Researcher: The target is a DUF2590 family protein from Desulfobacterales: MAMYLDLLIEDDDLVLDAGGNPVTITDRDVIAQDLVHMIREEGFLPPLVGNRNRGLVDRTKMMITLAVDNDVRIVPGSAAIDEVKPGEFYLRAETMDFGPIGFSLEV

The starting nanobody, numbered sequentially along its chain, is: QVQLVESGGGLVQAGGSLRLSCAASGITVSIYSMAWYRQDPGKQRALVARISLMGITKYDDSVKGRFTISRDNAKNTVHLQMNSLKPEDTAVYYCNAFAYGPNPQYWGQGTQVTVSS

Computed backbone of the complex, before any changes:
Amino acid sequence: MAMYLDLLIEDDDLVLDAGGNPVTITDRDVIAQDLVHMIREEGFLPPLVGNRNRGLVDRTKMMITLAVDNDVRIVPGSAAIDEVKPGEFYLRAETMDFGPIGFSLEV
Amino acid sequence: QVQLVESGGGLVQAGGSLRLSCAASGITVSIYSMAWYRQDPGKQRALVARISLMGITKYDDSVKGRFTISRDNAKNTVHLQMNSLKPEDTAVYYCNAFAYGPNPQYWGQGTQVTVSS
Repeated sequence: MAMYLDLLIEDDDLVLDAGGNPVTITDRDVIAQDLVHMIREEGFLPPLVGNRNRGLVDRTKMMITLAVDNDVRIVPGSAAIDEVKPGEFYLRAETMDFGPIGFSLEV
Repeated sequence: QVQLVESGGGLVQAGGSLRLSCAASGITVSIYSMAWYRQDPGKQRALVARISLMGITKYDDSVKGRFTISRDNAKNTVHLQMNSLKPEDTAVYYCNAFAYGPNPQYWGQGTQVTVSS
């Protein structure tokens, strides 16, 4: 049974199925969608992606993990950002009830 | 326990300025989106200004160019500089801290701003 149910959002629009009905998401996907939205709305991505200032990149990574760890659905201290190759970042975290989540950090 | 304490309100002539301050304890403002809301008599609270963790601001159209929200993470405070005040700005102003999703929000007690003509 899902604890979290929400509508799928892509490019700030509802995603619709073939019948014109909004598509829903649950649980880990809701948490991941919420975190992606938060990261974009808080302004974390421009300082992180494509920035050559290593001090700013490192501080931004730390701020993102603190913000993610502040979410009540996330195990505190579990958020981490891996630089999978130069300029490409992946966030991973453990949810309280639904196991691990992860997603790429894209502008 | 979390406390947000507003100060800086009061009575001011139209055209004047006030600077509201919000001092936070029990939370670190650097990991919250911060906002100022105001409540006119008989109405619901309305957003005045918002500032993200990275400093992106958003303002209600009625205050753009006149009000400026800022944060001071070192002092754990948020401010609202209110210039060119109008009688229509008369309201109780509330500091708000929020995180996206189903996370808790926090509110201050409010500070009265009264603008006389």

Modeller: Every structure and binding effect here is computed by a structure prediction model, not measured.

Researcher: Is S52G, in the binder's CDR2, an upgrade over the starting design?

Modeller: Yes, it's a predicted upgrade and becomes the working design. Ser52 hydrogen-bonds to the backbone of target Glu42, whereas glycine only grazes that residue. Binder Met54 loses target Glu42 and Gly43, but binder Tyr100 gains a hydrogen bond to Glu42, and binder Tyr32 settles against target Asn70. Removing the side chain may let the loops seat better.

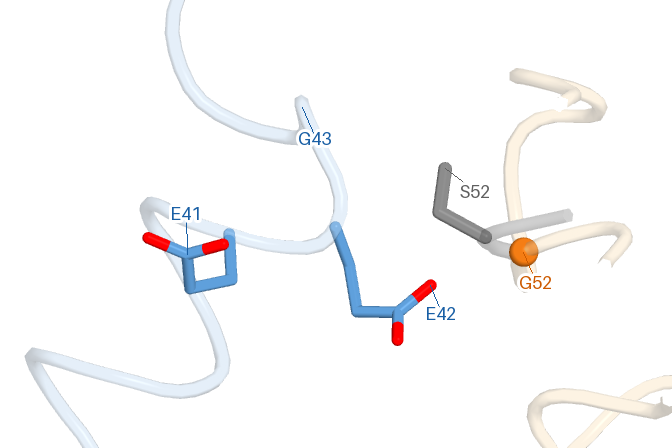
S52G near target Glu41, Glu42 and Gly43, with the old side chain gray, the new one orange and target residues blue. The close-ups each come from a single predicted structure, whose polar contacts are dashed; the discussion ignores those that don't recur across predictions.

Researcher: Does L53N, next door, make this a better binder?

Modeller: No, it's predicted to be far worse. Leu53 rests against target Glu42 and Phe44, and its backbone hydrogen-bonds to Glu42. With asparagine, no reliable bound arrangement emerges. A polar amide probably makes a poor partner for the phenylalanine ring.

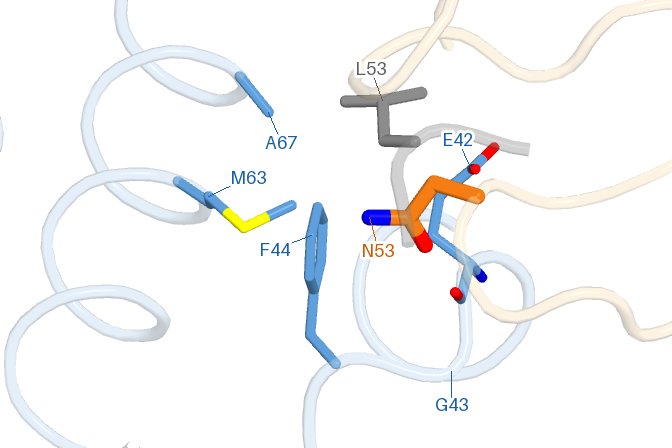
L53N beside target Glu42, Phe44, Met63 and Ala67.

Researcher: Tell me whether M54H, also in CDR2, raises binding.

Modeller: It doesn't; predicted binding drops sharply. Met54 lies against target Phe44, while the histidine candidate has no dependable placement. A flexible, oily chain may suit this patch better than a rigid, polar ring.

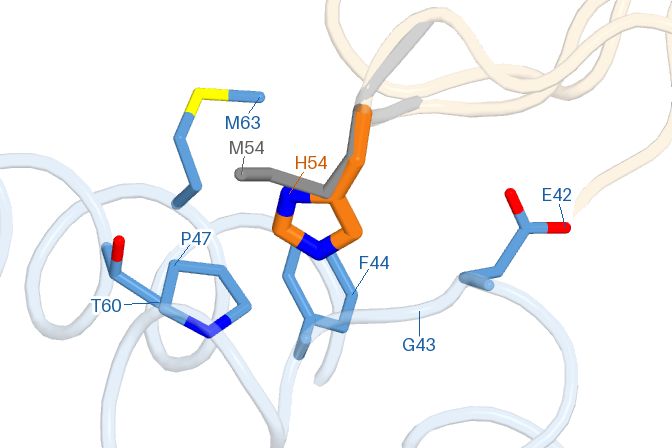
M54H laid onto the earlier design's pose, near target Phe44, Pro47 and Met63.

Researcher: Does the I31R candidate, mutated in CDR1, lose affinity?

Modeller: No, predicted affinity is about preserved. Ile31 packs against target Asn70. Arginine keeps that contact and hydrogen-bonds to the backbone of target Leu66, while its own backbone bonds to Asn70. Binder Tyr32 loses its packing there, perhaps offsetting the gains. The working design keeps Ile31.

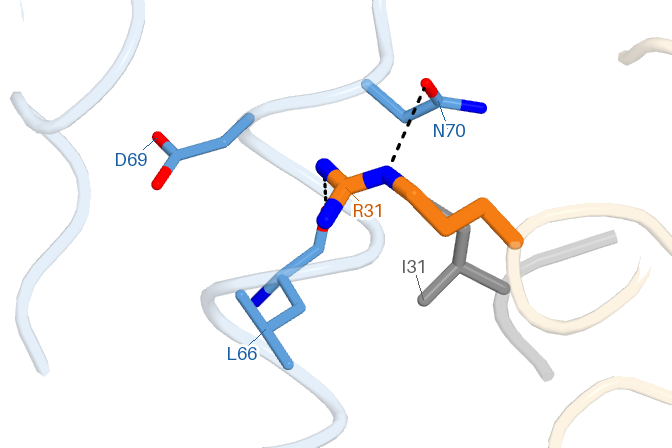
I31R beside target Leu66, Asp69 and Asn70.

Researcher: Would Y32D, in the same loop, make the binder better?

Modeller: Probably not; it looks far worse in the prediction. Tyr32 both leans on target Asn70 and hydrogen-bonds to it. With aspartate, the complex becomes uncertain. Losing the ring and adding negative charge near an acidic surface could both hurt.

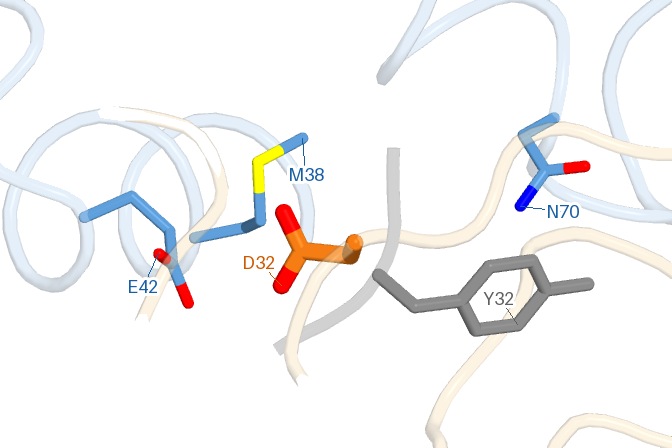
Y32D laid onto the earlier design's pose, near target Met38, Glu42 and Asn70.

Researcher: Is G101L, in CDR3, an upgrade over the working design?

Modeller: No, it's a large predicted downgrade. Gly101 only brushes target Asp34, and leucine leaves the binder without a convincing placement. The loop may need glycine's compactness or its backbone freedom.

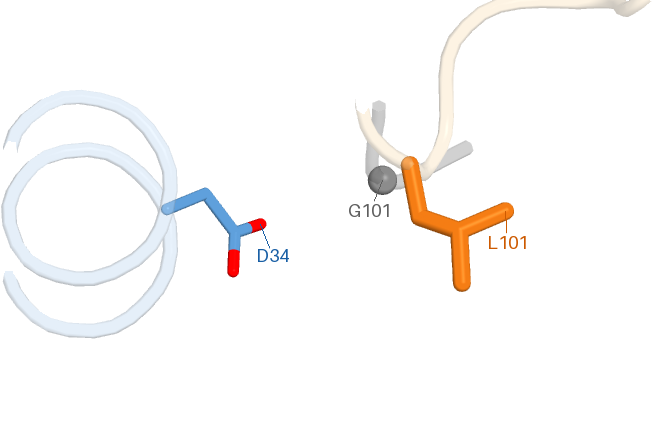
G101L near target Asp34.

Researcher: Does L53D make this a better binder?

Modeller: No, a much worse one by prediction, with no trustworthy complex. Aspartate removes the leucine that covers target Phe44 and puts a negative charge beside target Glu42, which probably repels it.

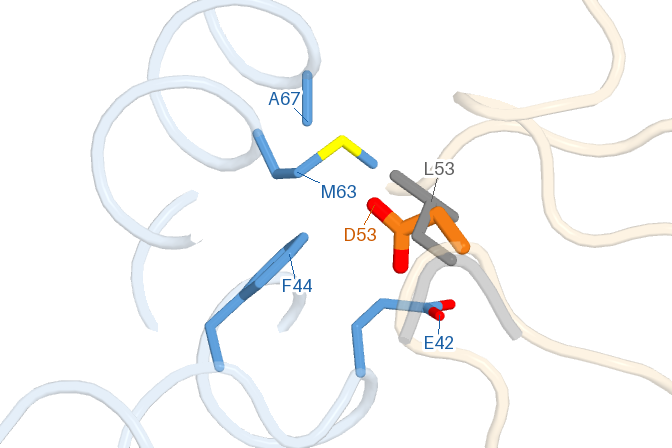
L53D laid onto the earlier design's pose, near target Glu42, Phe44 and Met63.

Researcher: Does M54W raise binding?

Modeller: It doesn't; it lowers predicted binding steeply. Methionine's contact with target Phe44 gives way to an unresolved arrangement. Tryptophan is hydrophobic, so that alone seems insufficient; like histidine, it may be the wrong shape.

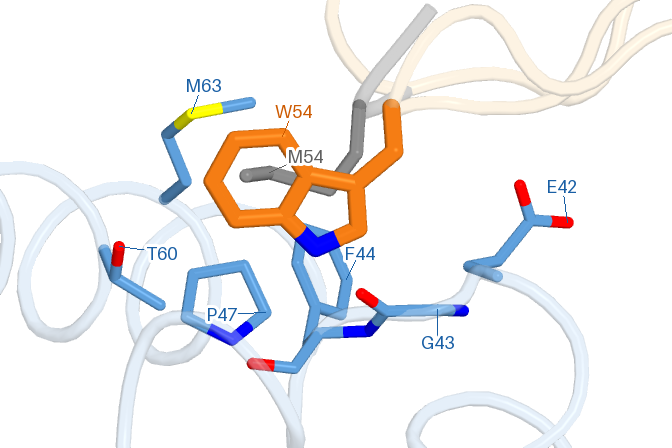
M54W near target Phe44, Pro47, Thr60 and Met63.

Researcher: Does P104G, in CDR3, cost affinity?

Modeller: Yes, much of the predicted affinity is lost. Pro104 hardly meets target Val72, yet with glycine the binder has no settled position. So light a contact doesn't explain that; proline may be holding the loop in shape.

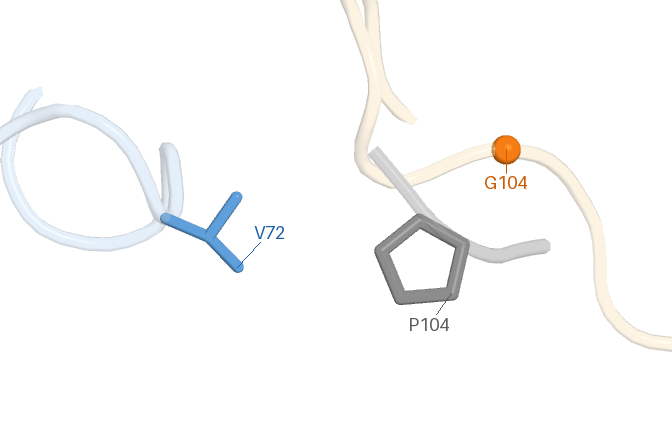
P104G near target Val72.

Researcher: Would S33Y, in CDR1, improve the binder?

Modeller: Probably not; the prediction looks far worse. Ser33 just skims target Glu42 in the working design, and the tyrosine candidate can't be placed with confidence. There may be no room for a ring here.

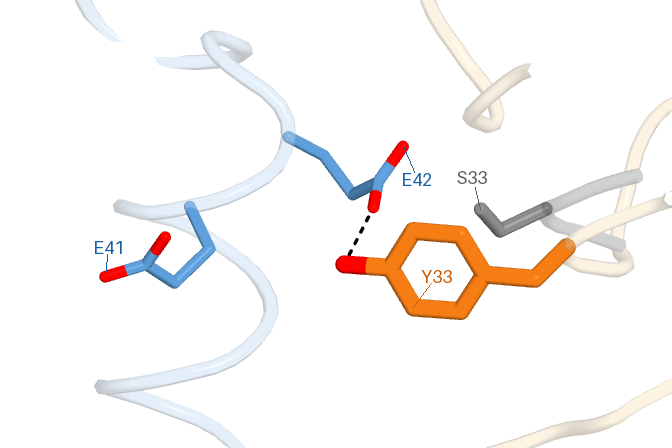
S33Y near target Glu41 and Glu42.

Researcher: Is I31L an upgrade?

Modeller: Yes, it's a predicted upgrade, and it joins S52G in the working design. Leucine retains isoleucine's packing against target Asn70 and also reaches target Leu66. Branching one carbon farther from the backbone seems to give it a better hydrophobic fit against this helix.

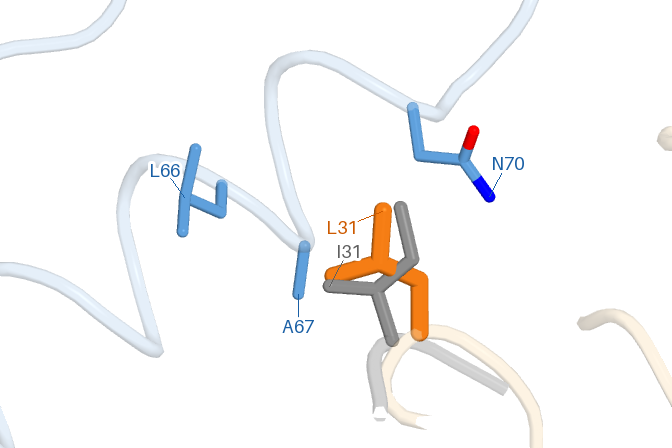
I31L beside target Leu66, Ala67 and Asn70.

Researcher: Does G101A make this a better binder?

Modeller: No, it's computed to be far worse. Gly101 lightly touches target Asp34 and Arg73. Alanine gains a backbone hydrogen bond to Arg73, but binder Asn103 loses its hydrogen bond and packing with target Asp71, gaining a bond to the target's Asn70 backbone. Even a methyl group seems enough to disturb CDR3.

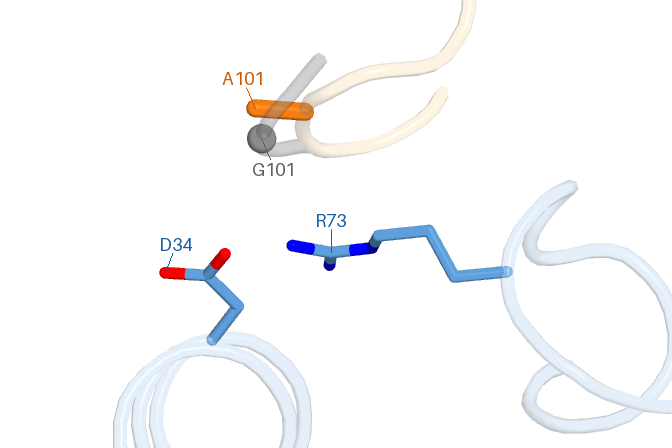
G101A near target Asp34 and Arg73.

Researcher: Tell me whether P104V raises binding.

Modeller: It doesn't; predicted binding falls heavily. Proline's faint contact with target Val72 is replaced by no credible complex. Valine is similar in size and also nonpolar, which again suggests that proline's backbone constraint is what matters.

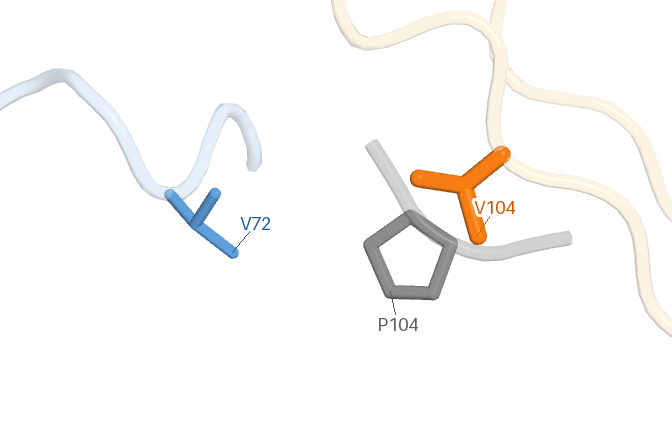
P104V near target Val72.

Researcher: Does the Y32T candidate lose affinity?

Modeller: Yes, the predicted loss is large. Tyr32 now only grazes target Asn70, and threonine makes no lasting contact. Over in CDR3, binder Asn103 lets go of target Asp71 and Val72. Since neutral threonine fares badly, as aspartate does, the ring may be supporting the neighbouring loop.

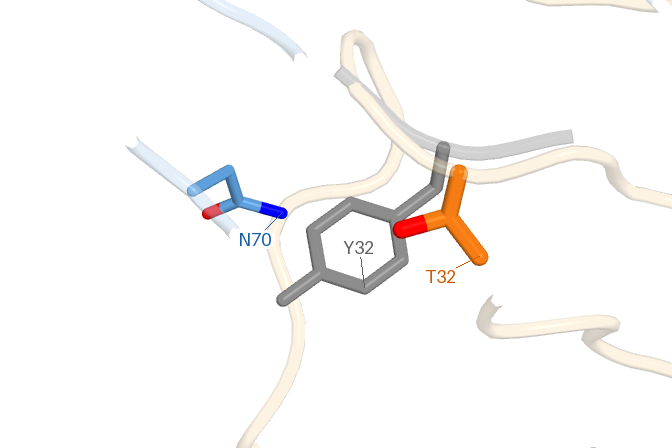
Y32T near target Asn70.

Researcher: Would P102D, in CDR3, make the binder better?

Modeller: Probably not; it looks much worse in the model. Pro102 packs against target Arg73. Aspartate could in principle form a salt bridge there, but it scarcely reaches the arginine. Proline's packing and rigidity seem worth more than an opposite charge.

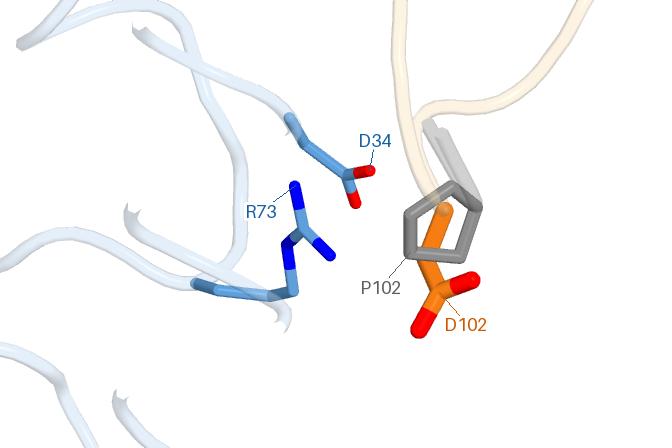
P102D near target Asp34 and Arg73.

Researcher: Is G52R an upgrade over the working design?

Modeller: No, it's predicted to be a sideways move, so Gly52 stays. Where glycine just skims target Glu42, arginine packs and forms salt bridges with target Glu41 and Glu42, and hydrogen-bonds to the Glu41 backbone. Binder Met54 also regains target Glu42 and Gly43. The contacts don't explain the tie, though ordering and desolvating a long charged chain has a cost.

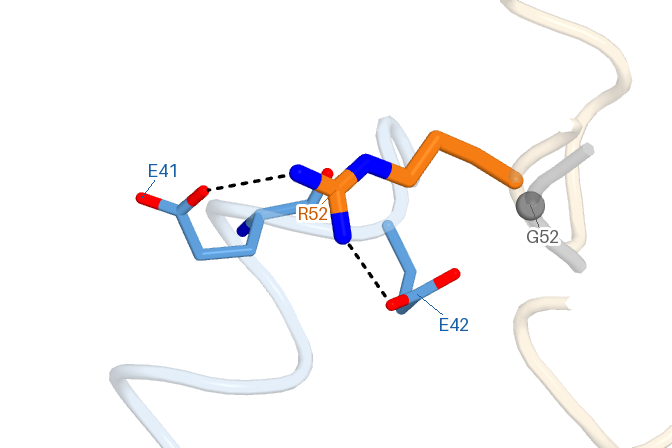
G52R beside target Glu41 and Glu42.

Researcher: Does Y100W, in CDR3, make this a better binder?

Modeller: No, a worse one by prediction. Both rings lie against target His37, Met38, Glu41 and Glu42 and hydrogen-bond to Glu42. The contacts don't account for the decline; the larger ring may simply fit less comfortably.

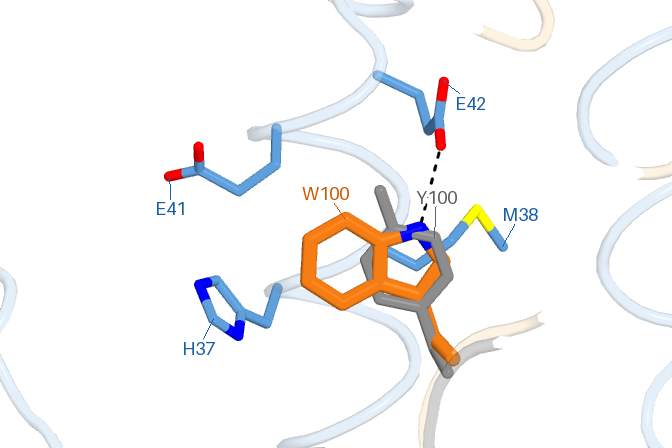
Y100W against target His37, Met38, Glu41 and Glu42.

Researcher: Does L53Y raise binding?

Modeller: It doesn't; it lowers predicted binding, though less than asparagine or aspartate does. Tyrosine keeps leucine's contacts with target Glu42 and Phe44 and adds target Ala67, while binder Leu31 gains a backbone hydrogen bond to target Asn70. Its nonpolar ring probably preserves the packing, but the contacts don't show why it trails leucine.

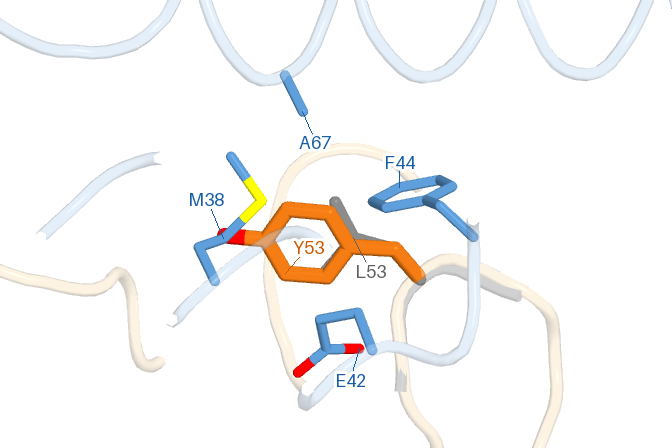
L53Y beside target Met38, Glu42, Phe44 and Ala67.

Researcher: Does the L53S candidate lose affinity?

Modeller: Yes, predicted affinity falls a long way, and the binder's position becomes doubtful. Serine could still offer the backbone hydrogen bond to target Glu42, so the likely loss is leucine's hydrophobic cover over target Phe44.

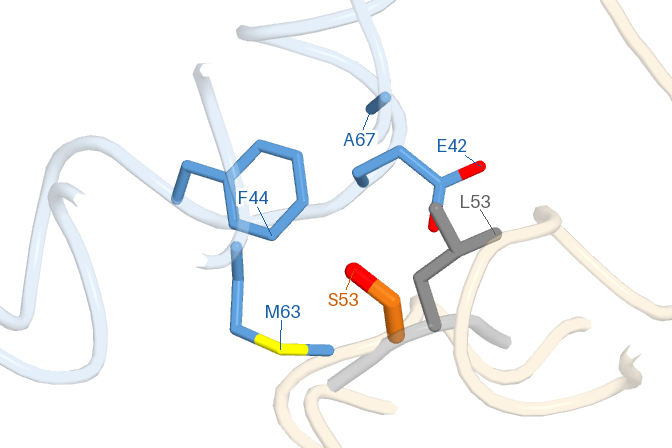
L53S near target Glu42, Phe44, Met63 and Ala67.

Researcher: Which design comes out best overall?

Modeller: The one carrying I31L/S52G, which has a confidently modelled interface and is predicted to bind far better than the start: QVQLVESGGGLVQAGGSLRLSCAASGITVSLYSMAWYRQDPGKQRALVARIGLMGITKYDDSVKGRFTISRDNAKNTVHLQMNSLKPEDTAVYYCNAFAYGPNPQYWGQGTQVTVSS

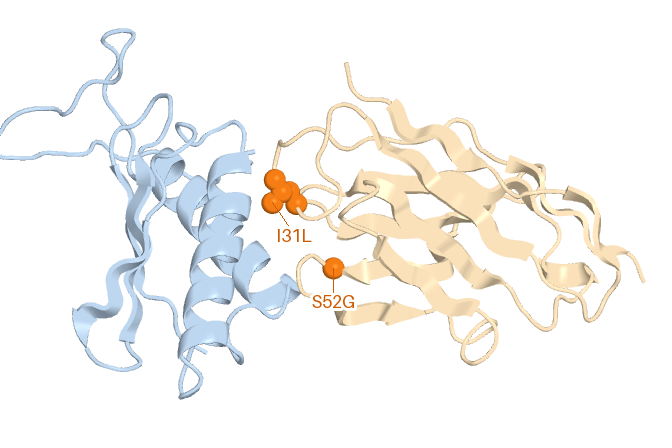
The whole final complex, with the target pale blue, the binder pale orange and the side chains changed by I31L/S52G as orange spheres.

Researcher: What does this target want from a binder?

Modeller: The predictions favor well-fitted nonpolar side chains on its hydrophobic patches: binder Leu31 against target Leu66 and Asn70, Leu53 against target Phe44 and Glu42, and Met54 against target Phe44, Pro47 and Met63.

In CDR3, they favor Tyr100 across target His37, Met38, Glu41 and Glu42, and Pro102 against target Arg73. Binder Asn103, never mutated here, supplies hydrogen bonds to target Asp71 and the Val72 backbone. Binder Tyr32, Gly101 and Pro104 are worth keeping despite their light contacts, probably because they shape the loops. At binder position 52, glycine beats serine, and arginine does about as well as glycine.

The predictions argue against small polar or acidic residues at binder positions 32 and 53, aspartate at 102, rings at 33 and 54, and extra bulk at 53, 100 and 101. Added hydrogen bonds and salt bridges, as with arginine at 31 or 52, don't by themselves improve predicted binding.